Student: The target is a Gnk2-like domain-containing protein from Heliantheae, and the binder is a minibinder of two helices joined by a loop. Which surface does the binder cover?

Tutor: A largely hydrophobic one. Strand residues W18, F19, Y58, I111 and W120 form much of it, with P21, S22, A23 and H25 on a loop beside them and Q77, S118 and E122 adding polar spots. Bear in mind that the structures and rankings here are all computed; nobody has measured binding in support of them.

Student: These are the starting sequences.
Target: MVRYADNPNFGNIAEWGWFTPSATHAPTPANAGELEKALNDLSNQLKEKAKGVNNNRYGTGSINYGPGSKTLYAAMQCTRGMAIEECVKCLSDATNEIHKCCSKLRKTGGIVLSNKCSYWYEHFKFFP
Starting binder: NKEIKEIKKKIKELEKELEKLEKLMRVVRDSADDDEDSRQYRILERYYRRAREELEEAKAKLQ

Here is the predicted structure of the unmutated complex.
Amino acid sequence: MVRYADNPNFGNIAEWGWFTPSATHAPTPANAGELEKALNDLSNQLKEKAKGVNNNRYGTGSINYGPGSKTLYAAMQCTRGMAIEECVKCLSDATNEIHKCCSKLRKTGGIVLSNKCSYWYEHFKFFP
Amino acid sequence: NKEIKEIKKKIKELEKELEKLEKLMRVVRDSADDDEDSRQYRILERYYRRAREELEEAKAKLQ
């Protein structure tokens, strides 16, 4: 007999790869909520860039946040040739995943990735 | 002696990080076929190089 039940929000990310370094040169973010909000705001900005014809499913950007006006840098990427709607959905899911591995734990940087898309952030500029 | 314990703990953590990065890099490389896969690999490679540098620095403190 097989049972189906909705899986509530477990922190298992087996379908997503992720990495966050334990050793960093940047100060630990003091407020996880401010970091999470900044990543949500960046996610919205980067999704719009990834939808643009000139960006080829790729977006980079930065945002100032929190006390002291810290700068957060991020990039989002979808697989080439992916439909725009699928890309936006994947990037929305990646935003949820990067909170689980990284921003909720006040990590200064990290990446989540699947076979469809990725979301990467740091407190230093890593793109041209 | 507490300092030596902390350094050895950091070494073990870095070795685990390198192992995780090697597995992720292998998966990405085996699936890679264009520029977007290359970007993910370069991100992981950057993390790998940094972790290796930190490991070498930590090992040097034990000598």
The first mutant is E17D+Y47E+R50W. What do the old residues touch?

Tutor: E17, on helix 1, rests on the target's F19 and hydrogen-bonds to S22, both its side chain and its backbone. On helix 2, Y47 lies against F19, P21, I111 and E122, with hydrogen bonds to W120, E122 and the backbone of G110. R50 contacts and hydrogen-bonds H25.

Student: And how does the mutant fare?

Tutor: It is a far poorer predicted binder, so the start remains the best design so far. The model finds no reliable placement, leaving no new contacts to read. Glutamate lacks tyrosine's aromatic ring, which may matter at 47, but the three mutations can't be separated.

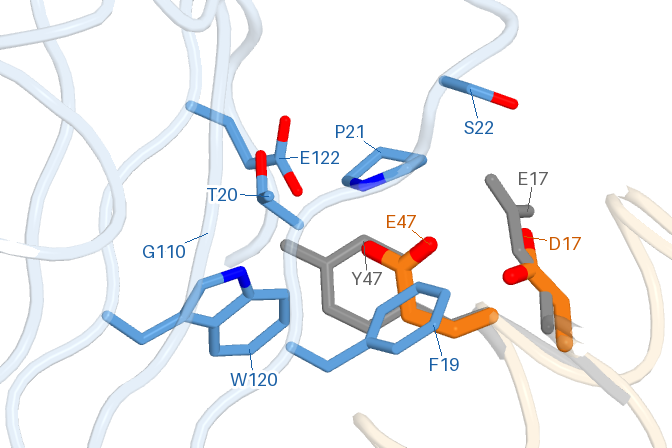
Close-up of Y47E and E17D, laid onto the earlier design's pose, with old side chains gray, new ones orange and the target's residues, including F19, S22, W120 and E122, blue. These views use one predicted model apiece and draw its polar contacts as dashes; the discussion ignores those that don't recur across predictions.

Student: Next is E13L+D34F+D37T. E13 is on helix 1, and the other two are in the loop. Do they touch the target?

Tutor: Hardly: D34 only grazes the target's R80, and E13 and D37 have no steady contact. The mutant ranks better and becomes the best design so far. Yet none of the new residues gains a steady contact, and R50 loses its hold on H25, so the contacts don't explain the gain.

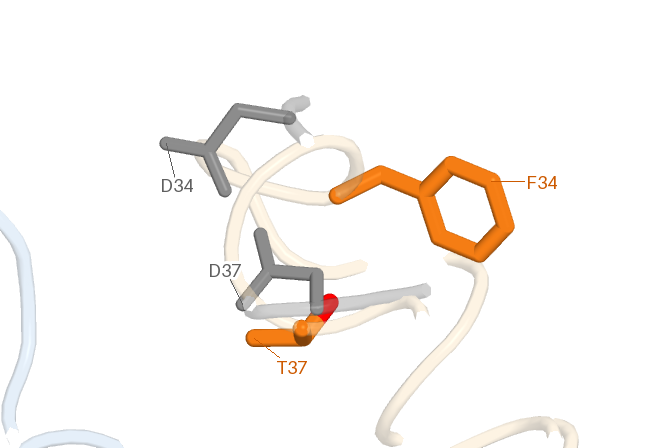
Close-up of D34F and D37T, with the old binder laid onto the new pose; no target residue is close enough to be drawn.

Student: From there, E17D+V27R, both on helix 1. E17 still holds F19 and S22, and V27 only brushes the target's F10. What happens?

Tutor: This one is a better predicted binder, and it is carried forward. D17 keeps every contact E17 had, presumably because aspartate has the same acidic group on a shorter side chain. R27 adds a hydrogen bond to the backbone of the target's E15, while L13 and L14 now rest on A23.

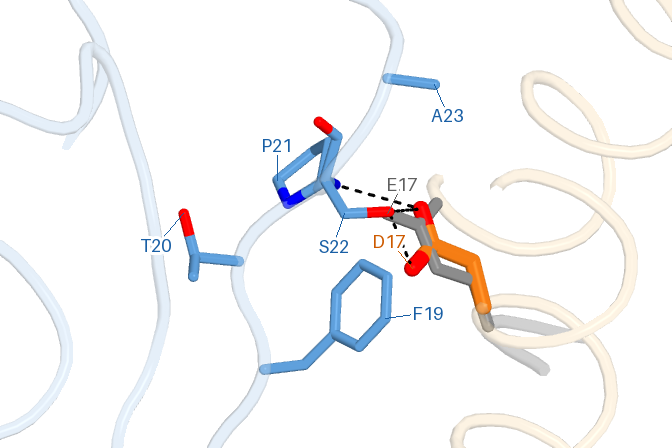
Close-up of E17D, with the target's F19, S22 and A23 among the residues drawn.

Student: Then K10R+R39L. K10, on helix 1, has only a marginal contact with A23. R39, on helix 2, lies on Y58 and Q77 and hydrogen-bonds to Q77.

Tutor: Together they are predicted to be helpful, and the mutant is the new best design so far. R10 now sits against A23. L39 covers Y58, A75, M76 and Q77, and its own backbone hydrogen-bonds to Q77. E36 loses its contacts with T79 and R80. A likely reason is that uncharged leucine suits the hydrophobic residues here better than arginine.

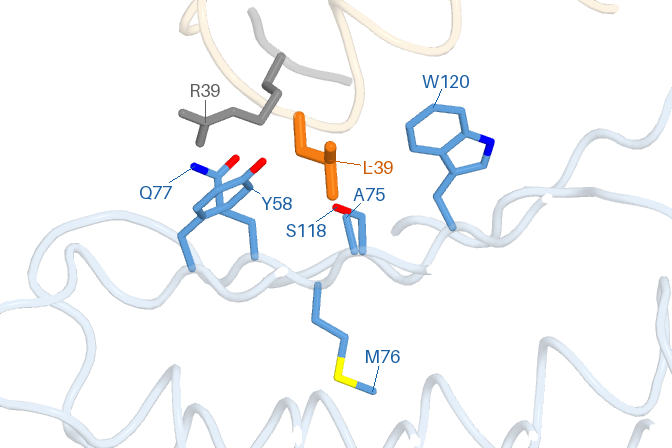
Close-up of R39L, with the target's Y58, A75, M76 and Q77 among the residues drawn.

Student: What about R10E+L21V on helix 1? R10 rests on A23, and L21 on F19.

Tutor: It ranks far worse, so the best design so far is unchanged. E10 has no steady contact, though V21 still reaches F19. The whole pose shifts: K20 loses W18, and Y47 loses P21. Reversing the charge at 10 may contribute, as may the smaller side chain at 21.

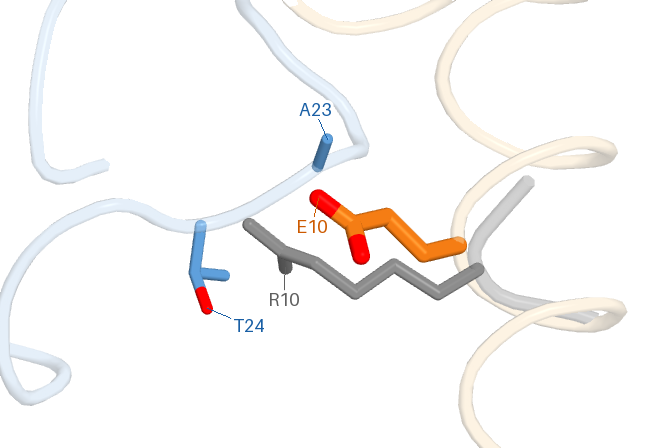
Close-up of R10E, with the target's A23 and T24 drawn.

Student: Position 10 again, in R10L+R50D. R10 is still on A23, but R50 has had no steady contact since it lost H25.

Tutor: The pair is predicted to be harmless: the ranking is about the same, and the best design so far stays in place. L10 only skims A23, and D50 touches nothing steadily. Neither old side chain seems to carry much of the interface.

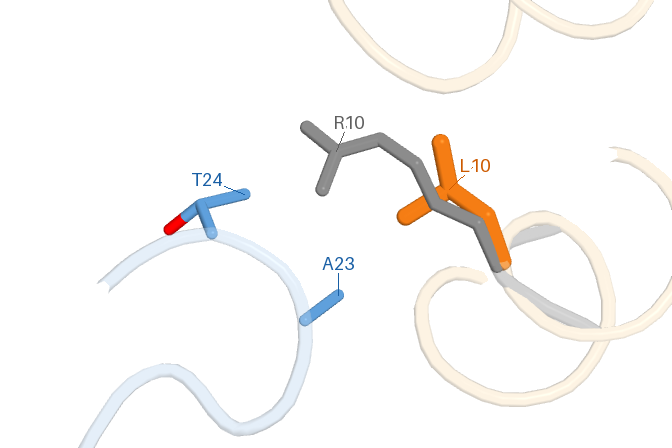
Close-up of R10L, with the target's A23 and T24 drawn.

Student: Now D17M+Q40W+R46M. D17 holds F19 and S22. On helix 2, Q40 lies on L113 and hydrogen-bonds to the backbone of S114, while R46 lightly contacts F124 and F126.

Tutor: By the score, this mutant is far inferior, and it is dropped. The model no longer places the binder reliably. Methionine can't replace aspartate's hydrogen bonds to S22, which is one plausible cost among three changes.

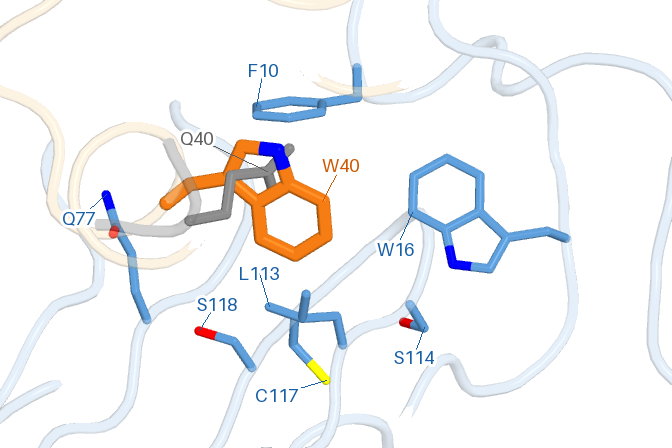
Close-up of Q40W, with the target's L113, S114 and S118 among the residues drawn.

Student: Does R10Y+L14F+L39I do anything for the binder? R10 and L14 both rest on A23, and L39 on Y58, A75, M76 and Q77.

Tutor: It is a poorer predicted binder, so the best design so far holds. Y10 finds no steady contact, and F14 hardly meets A23. I39 keeps Y58 and gains W120 but loses A75, M76 and Q77. E54 gains a hydrogen bond to H25. Isoleucine's different branching may suit the strand residues less well, though the other two mutations could share the blame.

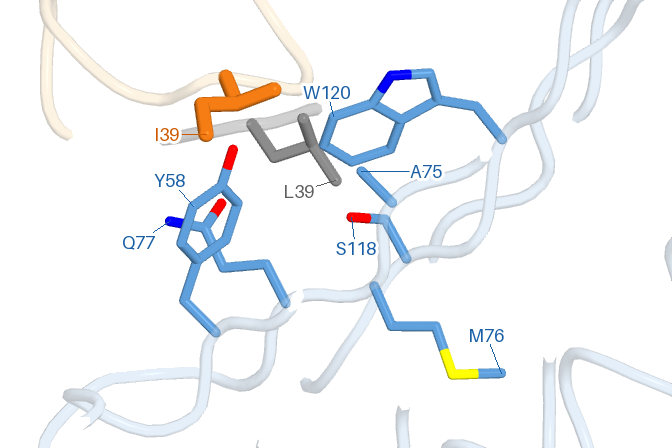
Close-up of L39I, with the target's Y58, A75, M76, Q77 and W120 among the residues drawn.

Student: On helix 2, L44Q+Y47K. L44 sits on L113, and Y47 still contacts F19, P21 and I111 and hydrogen-bonds to G110's backbone, W120 and E122.

Tutor: The mutant ranks far worse and is not kept. Its pose can't be trusted, so new contacts can't be listed. Both mutations put a more polar side chain where the old one rested on hydrophobic residues, a likely source of trouble.

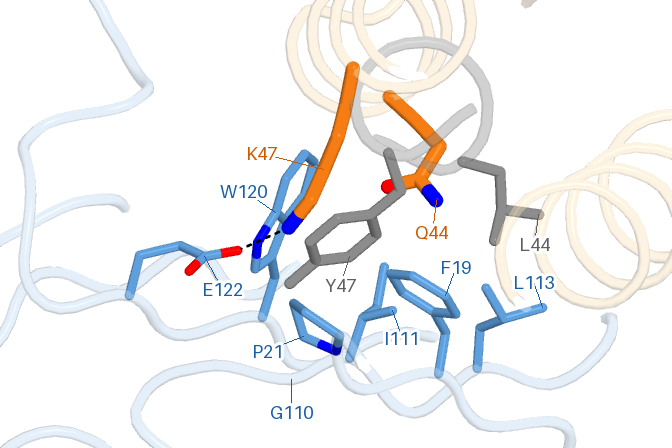
Close-up of Y47K and L44Q, with the target's F19, I111, L113, W120 and E122 among the residues drawn.

Student: R10K+R26K is a gentler change on helix 1. R10 touches A23, and R26 touches nothing steadily.

Tutor: These mutations are predicted to be harmless, with a ranking about level, and the best design so far stays. Neither lysine makes a steady contact, and L13 loses A23. Positive charge is kept at both positions, which may be why so little changes.

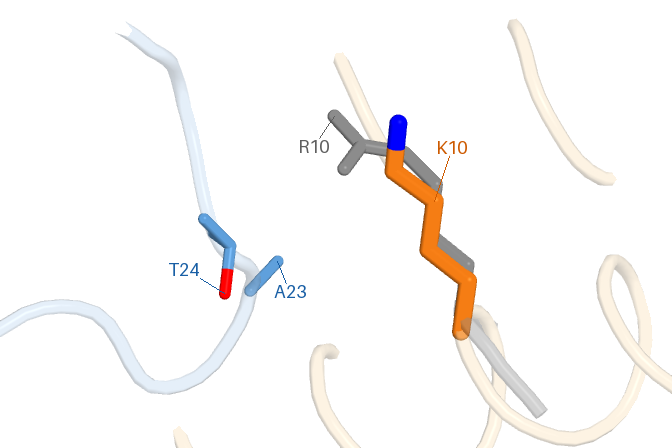
Close-up of R10K, with the target's A23 and T24 drawn.

Student: How about L14R+L39I+R46M? L14 rests on A23, L39 on the Y58 to Q77 patch, and R46 just reaches F124 and F126.

Tutor: It ranks worse, and the best design so far is kept. There are real gains: R14 hydrogen-bonds to S22's backbone, and M46 settles on F124 and F126. But I39 again loses A75 and M76, while contacts by L13 to A23, K20 to W18's backbone and Q40 to L113 also go. Those losses may outweigh the gains.

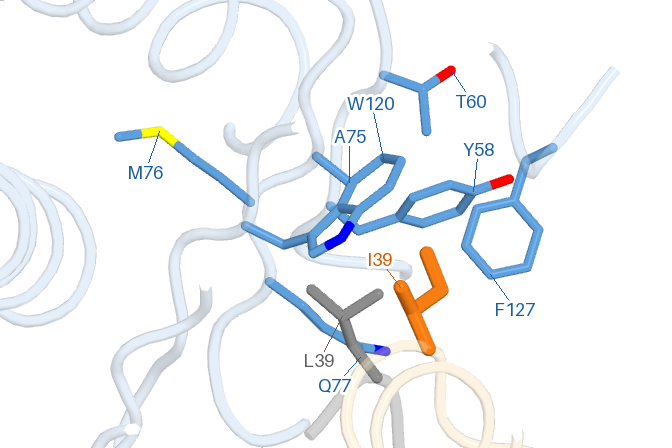
Close-up of L39I, with the target's Y58, A75, M76, Q77 and F127 among the residues drawn.

Student: Next, R10Y+I43R. R10 is on A23, and I43, on helix 2, lies against I111 and W120.

Tutor: By the score it is far inferior, so nothing is carried forward. Y10 touches A23 and H25, and R43 still touches I111 and W120. D17 and R27 even gain contacts, while K20 loses W18's backbone and L39 loses A75 and M76. The contact changes hardly account for so large a drop; a charge beside hydrophobic I111 and W120 may be part of it.

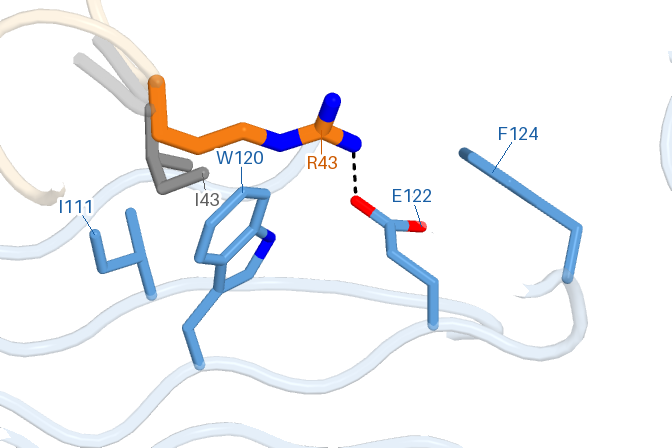
Close-up of I43R, with the target's I111, W120, E122 and F124 drawn.

Student: And R27L+Q40V? R27 hydrogen-bonds to E15's backbone, and Q40 to S114's backbone while resting on L113.

Tutor: The mutant is a poorer predicted binder, and the best design so far stands. L27 has no steady contact, and V40 makes only faint ones. L39 also loses A75 and M76, and L44 loses L113. Neither hydrophobic side chain can replace the hydrogen bond that was there, which fits the result.

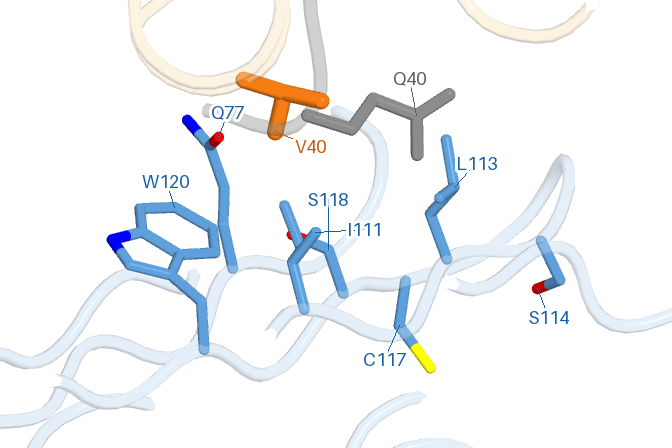
Close-up of Q40V, with the target's Q77, L113, S114 and S118 among the residues drawn.

Student: Three on helix 1: L14R+L21Y+R27A. The old residues rest on A23, rest on F19 and hydrogen-bond to E15's backbone, in that order.

Tutor: Together they are predicted to be very harmful, and the mutant is set aside. No dependable pose emerges. Alanine's side chain can't make R27's hydrogen bond, but the other two swaps may matter as much.

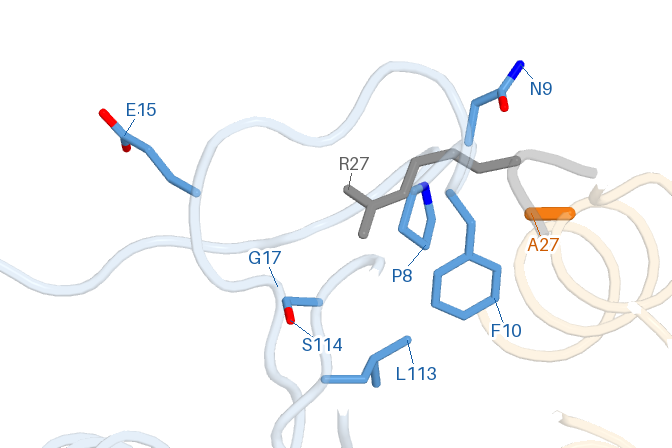
Close-up of R27A, with the target's F10, E15 and G17 among the residues drawn.

Student: L13F+D17L, also on helix 1. L13 contacts S22 and A23, and D17 holds F19 and S22.

Tutor: This pair ranks far worse, leaving the best design so far as it was. Again the binder has no reliable placement. Leucine can't form aspartate's hydrogen bonds to S22, a probable part of the loss, though L13F isn't isolated.

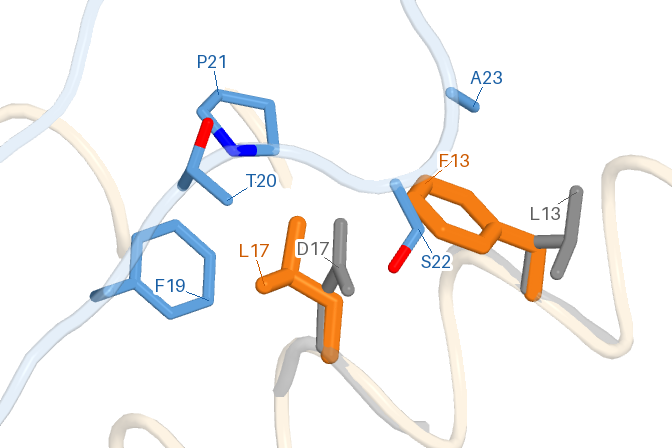
Close-up of D17L and L13F, laid onto the earlier design's pose, with the target's F19, S22 and A23 among the residues drawn.

Student: Then D33G+I43A+R46F. D33, in the loop, touches nothing steadily, I43 covers I111 and W120, and R46 has its slight contact with F124 and F126.

Tutor: The mutant is superior by the score and becomes the best design so far. G33 makes no steady contact, and the smaller A43 still meets I111 and W120. F46 now lies on W120 and F124, so an aromatic side chain among aromatic residues may help. The three effects remain unseparated.

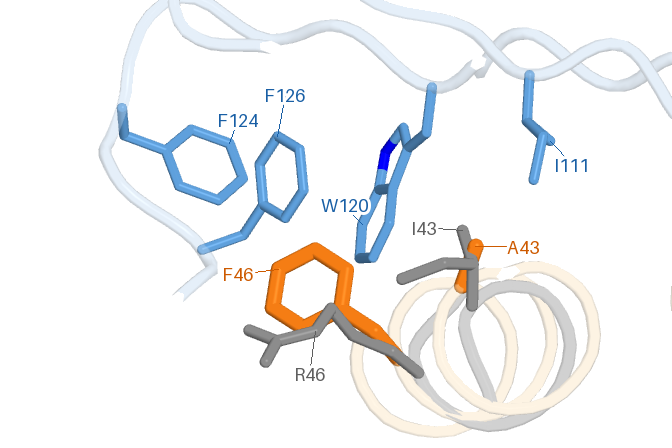
Close-up of I43A and R46F, with the target's I111, W120, F124 and F126 drawn.

Student: Is anything tried after that?

Tutor: No, so that mutant is the overall best, and it ranks far better than the start.
Final binder: NKEIKEIKKRIKLLEKDLEKLEKLMRRVRDSAGFDETSLQYRALEFYYRRAREELEEAKAKLQ

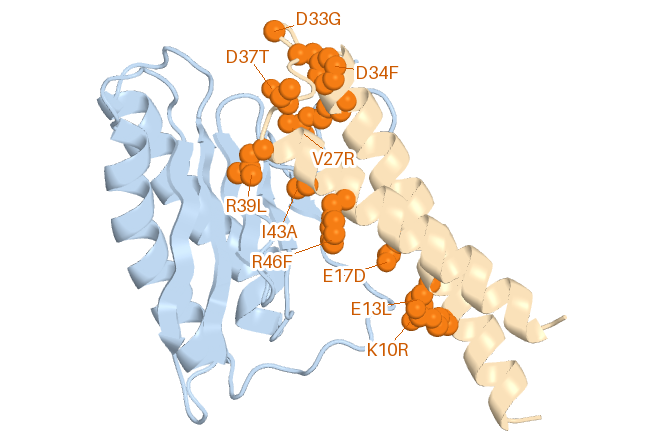
The whole final complex, target pale blue and binder pale orange, with the side chains that differ from the start as orange spheres.

Student: So what does this target want from a binder?

Tutor: On helix 1, the predictions favor leucines at 13, 14 and 21, resting on S22, A23 and F19. They favor a short acid at 17 for S22: D17 keeps the contacts of E17, while both hydrophobic replacements appear in mutants that fare far worse. K20 and R27 reach the backbones of W18 and E15, though K20 is never mutated. Position 10 looks tolerant, since leucine and lysine each appear in a harmless pair, but glutamate is a risk.

Student: And on helix 2?

Tutor: Y47 looks central, with its ring on F19, P21 and W120 and its hydrogen bonds to G110's backbone, W120 and E122. Both charged replacements appear in mutants that rank far worse. Leucine is favored at 39 over arginine or isoleucine, glutamine at 40 for L113 and S114's backbone, and leucine at 44 for L113. At 43, small alanine is acceptable and arginine is suspect. At 46, phenylalanine suits W120 and F124.

Student: How firmly should I hold these lessons?

Tutor: Loosely, because every mutant combines at least two mutations. What the predictions favor overall is hydrophobic side chains over the hydrophobic patches, with polar ones kept where they hydrogen-bond. They advise against putting charge at 43 or 47, or giving up the hydrogen bonds at 17, 27 and 40.